User: An arginine stands out among the alanines and glycines of this site, on a Deinococcus transcriptional regulator with an XRE-family HTH domain. How does the nanobody meet it?

Target sequence: MAKAKEVKTLEEWRAHRGLTVQAMADAAGLTRGAMGDYIKGRKEPGIRLAYRIAGALGVDVTQIANWRPESGGERGSASEDLAAASR

Starting nanobody: QVQLVESGGGLVQAGGSLRLSCAASGLTLSSNWVGWFRQAPGKEREFVAAITRGGTLIYADSVKGRFTISRDNSKNTQYLQMNSLKPEDTAVYYCAAFTSSGGGGSPGTDYWGQGTQVTVSS

Backbone model:
Amino acid sequence: MAKAKEVKTLEEWRAHRGLTVQAMADAAGLTRGAMGDYIKGRKEPGIRLAYRIAGALGVDVTQIANWRPESGGERGSASEDLAAASR
Amino acid sequence: QVQLVESGGGLVQAGGSLRLSCAASGLTLSSNWVGWFRQAPGKEREFVAAITRGGTLIYADSVKGRFTISRDNSKNTQYLQMNSLKPEDTAVYYCAAFTSSGGGGSPGTDYWGQGTQVTVSS
């Protein structure tokens, strides 16, 4: 059976990969503090940075729950519901 | 079919060196997050070193300055040079490749080698 793509938050991916916040930040070209802000949801990255962070974790952007569109219903405003893409 | 095959493990005295190799088939290492993890008996698997898809080298704090990850794209093989080995480096070392769209293998799949034992005696 094909393995279903897993979706996790940034923190869940970090822990799943066994990375420290510092190692994850280094991989994305960020300071530890800036990476912490994204992990805690205090900031949302622009599209290019979102791809770098996903790359630092070895996953696709679509596998990062923090940046997925709201589930269950469609939202009409692109800027309100799309975490990574809204930037 | 994706395969990751580790070699180069063994028994070594503290202060010594080992070089681990991981040859890949069925995926291209240069297109993926590739790296090394280790697991000592009774402990959780922990990150050691990686080369991100962007080409950035990252290391666990415990190995910085002692271990060097590298990759030979022509041989589709990655390496972990381990210097100044300590008894606490004793573990099974696993080669890993984490795929994404366009990297070969099934996207979003974690591939693991079978592991190679490294034992550092004092």

Reply: That arginine is target R17, numbering sequentially along each chain, with no antibody scheme. All structures and outcomes here are computed predictions, not laboratory measurements.

In the binder's CDR3, D110 forms a salt bridge with target R17, F98 rests against target R17 and G58, and the S101 backbone hydrogen-bonds to target D60. In CDR1, W33 lies against target G58 and hydrogen-bonds to the backbone of target A56. CDR2 residues T52 and I58 meet target A27. From the framework, F37 touches target R17, F47 touches target L19, and K64 pairs with target D26.

User: What does T to N at position 109 do?

Reply: The modelled interface improves, and this variant becomes the parent sequence, the base for further edits. The CDR3 threonine has no consistent contact with the target, and asparagine only grazes target K5, so the contacts do not explain the gain.

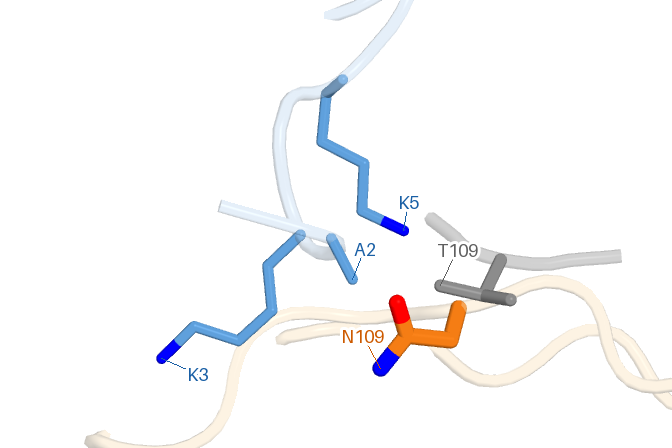
T to N at position 109, with the old side chain in gray, the new one in orange, and target A2, K3 and K5 in blue. In every panel, a dashed line is a polar contact in that particular model; the description keeps to bonds found in a majority of the models.

User: And T to V at position 52?

Reply: This improves the modelled interface, so V52 joins N109 in the parent sequence. Both side chains sit against target A27 and A56. Valine keeps threonine's shape but replaces its hydroxyl with a methyl, which probably suits those nonpolar alanines better.

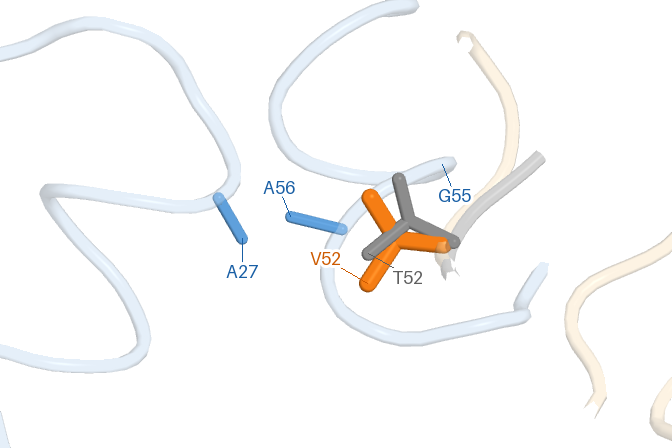
T to V at position 52, beside target A27, G55 and A56.

User: What about N to E at position 109?

Reply: The modelled interface deteriorates, and N109 stays. Asparagine has no lasting contact here, while glutamate just brushes target K3, and binder S100 loses a hydrogen bond to target D60. A glancing approach to a lysine may be too little to offset that loss.

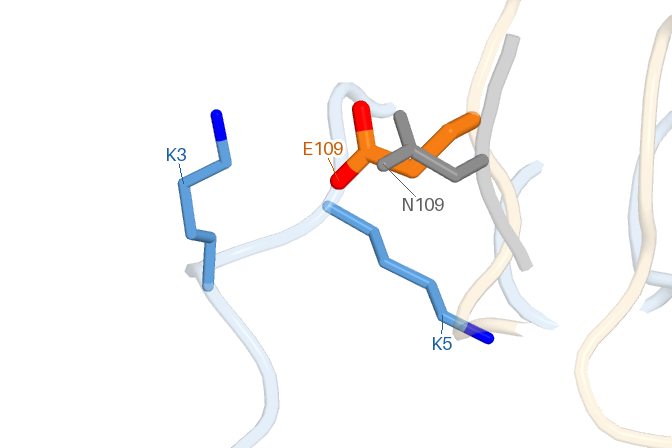
N to E at position 109, with target K3 and K5.

User: How does F to Q at position 98 fare?

Reply: The modelled interface deteriorates sharply. Phenylalanine lies against target R17 and G58, whereas with glutamine the nanobody cannot be placed reliably. A flat, nonpolar ring likely covers the arginine and the exposed glycine backbone in a way that a flexible amide cannot.

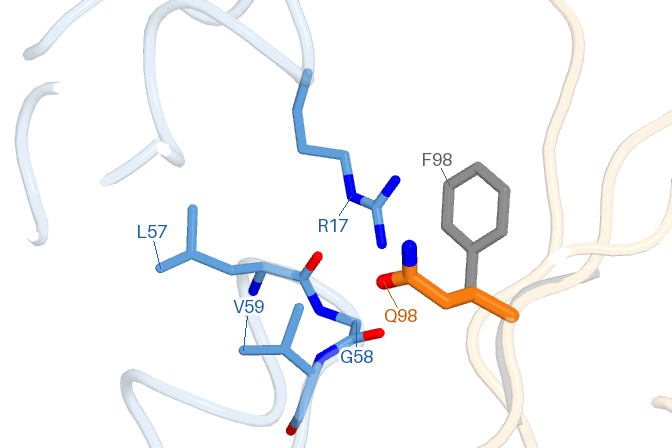
F to Q at position 98, laid onto the parent's pose, with target R17, L57, G58 and V59.

User: What happens with T to N at position 56?

Reply: The modelled interface is about the same, so the parent sequence keeps T56. In this CDR2 position, asparagine preserves threonine's contact with target A27 and adds hydrogen bonds to the backbone of target D26 and A27. These may merely replace bonds to water, leaving little net gain.

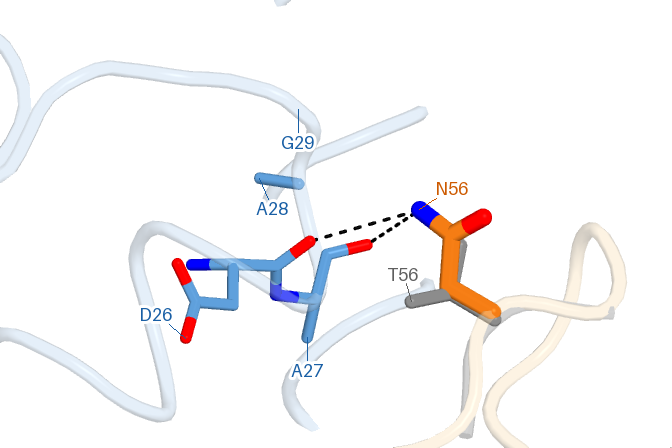
T to N at position 56, near target D26, A27, A28 and G29.

User: And D to E at position 110?

Reply: The modelled interface holds steady, and the edit is not carried forward. Either acid forms the salt bridge with target R17, suggesting that the pairing tolerates extra length. Binder R53 also gains a backbone-to-backbone hydrogen bond with target G55, without evident benefit.

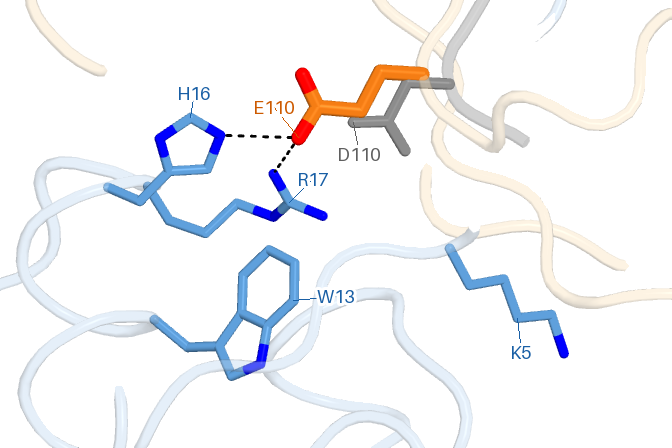
D to E at position 110, with target K5, W13, H16 and R17.

User: What comes of F to Y at position 98?

Reply: A large deterioration of the modelled interface. Tyrosine still meets target R17, but phenylalanine's contact with target G58 is gone and the binder shifts. Aromatic character alone seems insufficient, perhaps because there is no comfortable place for the added hydroxyl.

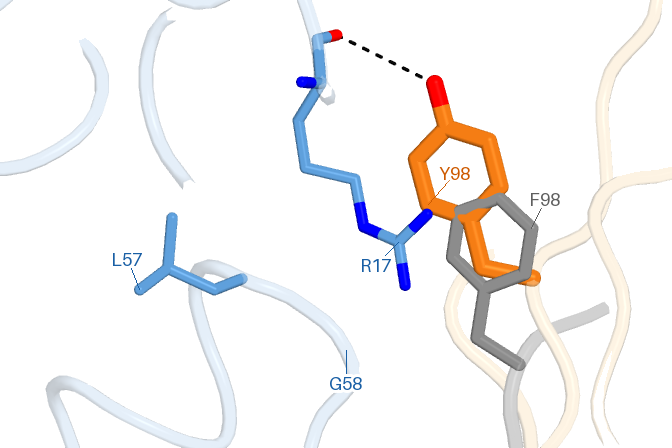
F to Y at position 98, beside target R17, L57 and G58.

User: How about S to M at position 101?

Reply: Little changes in the modelled interface, and S101 remains. Serine hydrogen-bonds to target D60 through both backbone and side chain, while methionine keeps only the backbone bond. The hydroxyl therefore looks dispensable here.

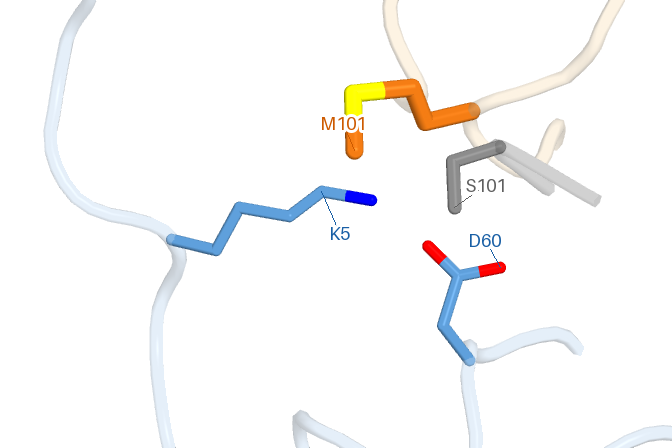
S to M at position 101, with target K5 and D60.

User: What does F to E at position 98 do?

Reply: It makes the modelled interface deteriorate severely. The ring's contacts with target R17 and G58 give way to no dependable arrangement at all. An acid might seem a natural partner for arginine, but this position appears to need nonpolar surface, and burying a charge is costly.

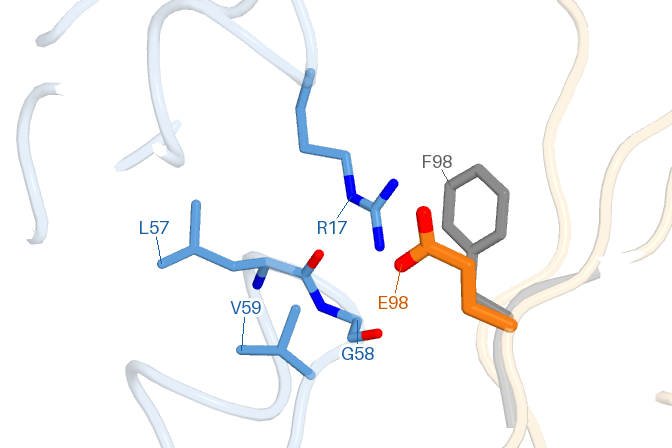
F to E at position 98, overlaid on the parent's pose, with target R17, L57, G58 and V59.

User: And R to K at position 53?

Reply: With lysine, the modelled interface deteriorates. The CDR2 arginine lies against target G55 and hydrogen-bonds to the backbone of target V59, whereas lysine only skims G55. The nanobody shifts: its I58 trades target L19 for D26, and its S100 trades the bond to target D60 for contact with V59. Since the charge is unchanged, arginine's reach and flat, hydrogen-bonding tip are probably what matter.

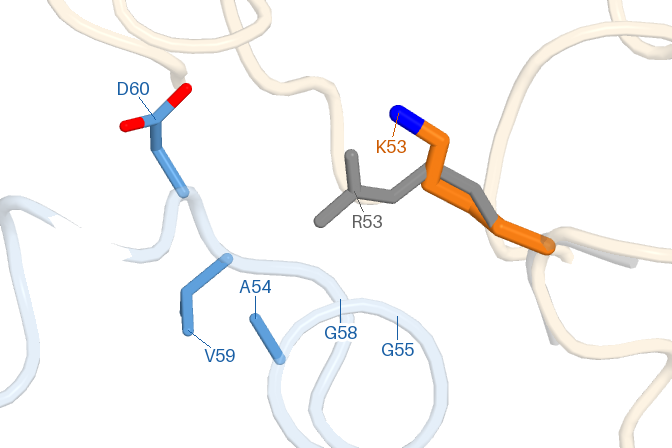
R to K at position 53, near target G55, V59 and D60.

User: What about V to I at position 52?

Reply: The modelled interface deteriorates greatly. Valine touches target A27 and A56, but isoleucine touches only A27. Binder R53, T56 and I58 lose their contacts with target G55, A27 and L19 respectively, though binder F37 gains one with target R17. The extra carbon plausibly pushes CDR2 out of a close fit.

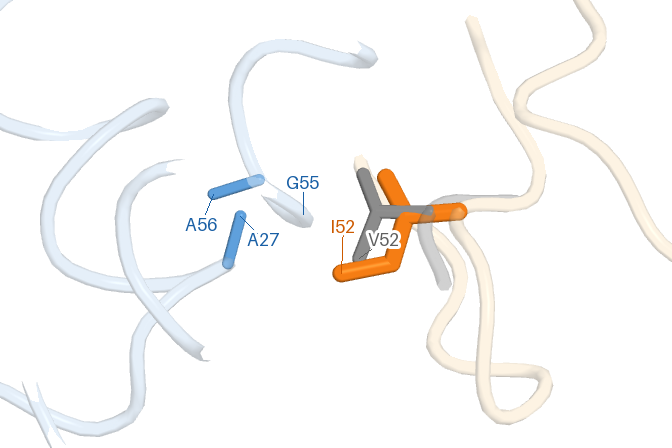
V to I at position 52, with target A27, G55 and A56.

User: How does T to I at position 56 fare?

Reply: This leaves the modelled interface roughly level, and the parent sequence is unchanged. Isoleucine rests on target A27 as threonine does, so the position seems indifferent to polarity. Binder S100 loses its bond to target D60, which suggests that this loss alone need not be harmful.

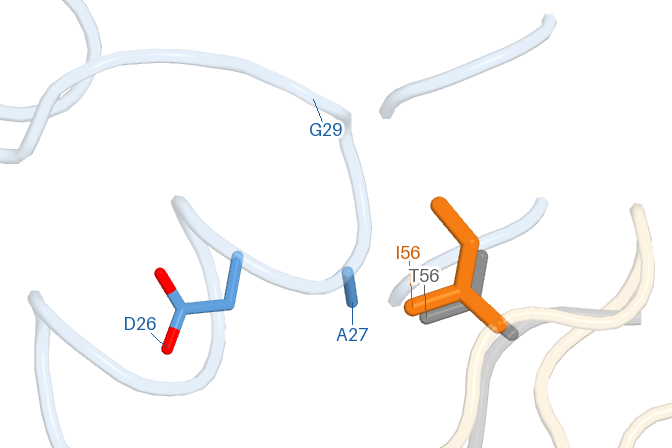
T to I at position 56, beside target D26, A27 and G29.

User: What happens with W to I at position 33?

Reply: There is a steep deterioration in the modelled interface. Tryptophan covers target G58 and donates a hydrogen bond to the backbone of target A56, while the variant finds no convincing placement. Isoleucine lacks both the broad ring and its NH, and either loss could be responsible.

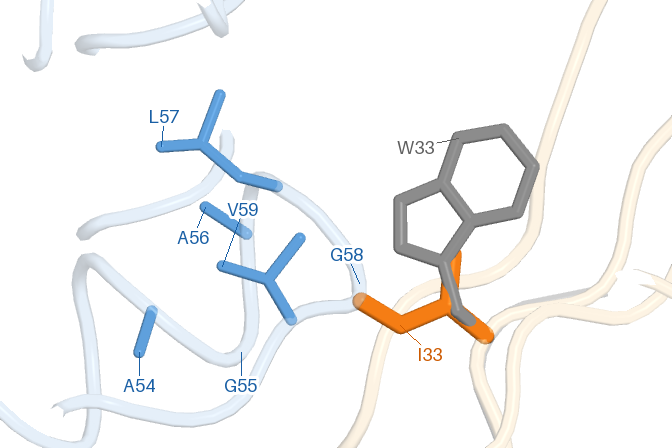
W to I at position 33, laid onto the parent's pose, with target residues A54 through V59.

User: And V to M at position 52?

Reply: The modelled interface deteriorates heavily. Where valine nestles against target A27 and A56, methionine leaves the binder's position uncertain. As with isoleucine, the likely trouble is too much side chain for the space.

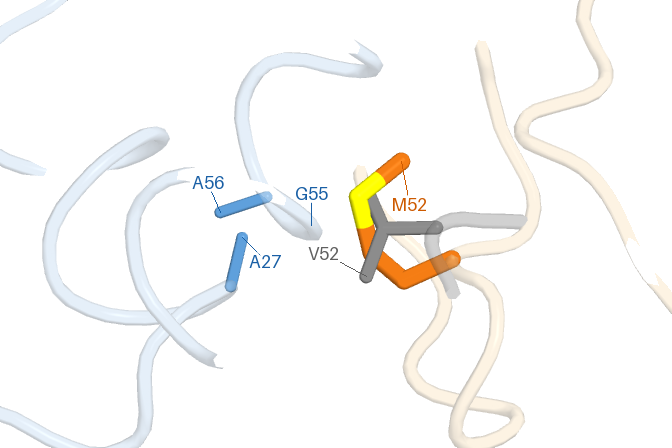
V to M at position 52, overlaid on the parent's pose, with target A27, G55 and A56.

User: What does D to A at position 110 do?

Reply: The modelled interface deteriorates by a wide margin. Alanine cannot form aspartate's salt bridge with target R17, and no trustworthy complex emerges. Given that glutamate is tolerated, the negative charge appears to be the key feature.

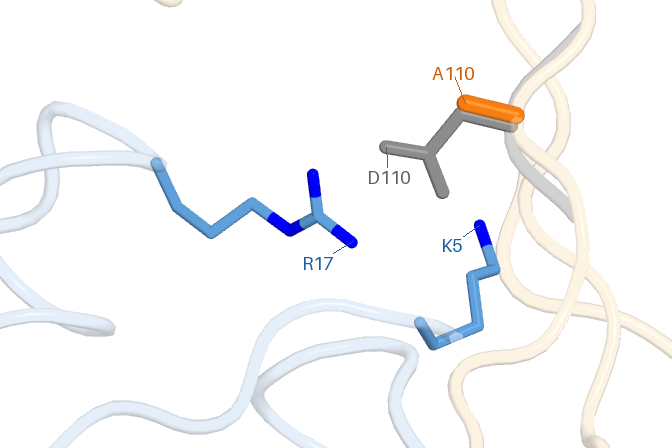
D to A at position 110, laid onto the parent's pose, with target K5 and R17.

User: How about S to Y at position 100?

Reply: In this variant the modelled interface deteriorates sharply, so S100 stays. The CDR3 serine hydrogen-bonds to target D60, while with tyrosine the nanobody has no well-defined placement. Another variant loses that bond at little cost, so the ring's bulk is the likelier cause.

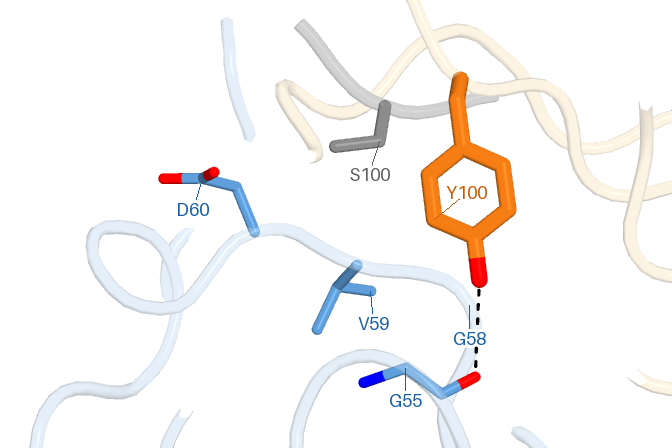
S to Y at position 100, near target G55, G58, V59 and D60.

User: Which design is best overall?

Reply: The one carrying T to N at position 109 and T to V at position 52. Its modelled interface improves greatly on the starting one, though the prediction is only moderately confident.

Final sequence: QVQLVESGGGLVQAGGSLRLSCAASGLTLSSNWVGWFRQAPGKEREFVAAIVRGGTLIYADSVKGRFTISRDNSKNTQYLQMNSLKPEDTAVYYCAAFTSSGGGGSPGNDYWGQGTQVTVSS

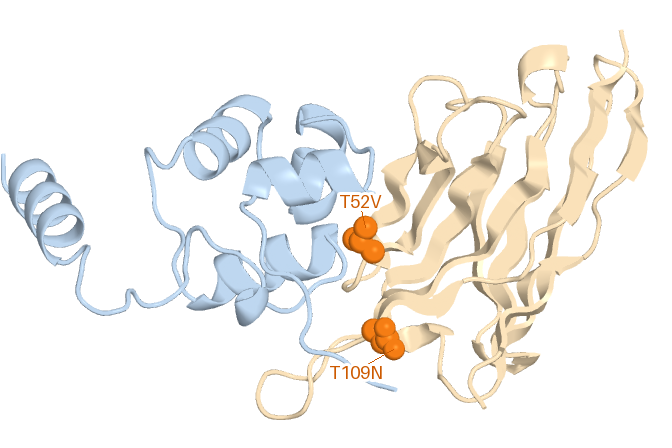
The whole final complex, with the target in pale blue, the binder in pale orange, and the changed binder side chains V52 and N109 as orange spheres.

User: What does this target want from a binder?

Reply: The predictions favor meeting target R17 with an acid at binder position 110 and phenylalanine at 98. Along target G55 to V59, they favor binder W33 and R53, flat groups that can also hydrogen-bond to the backbone. Against target A27 and A56, position 52 does best with small, nonpolar valine. Binder S100 and the backbone at 101 engage target D60, while binder F47 and I58, both untested, cover target L19.

Binder positions 56 and 101 tolerate the replacements tried, and 109 prefers asparagine for unclear reasons. The predictions argue against enlarging 52, adding a bulky ring at 100, putting polar groups at 98, removing the charge at 110, or exchanging W33 and R53 for smaller side chains.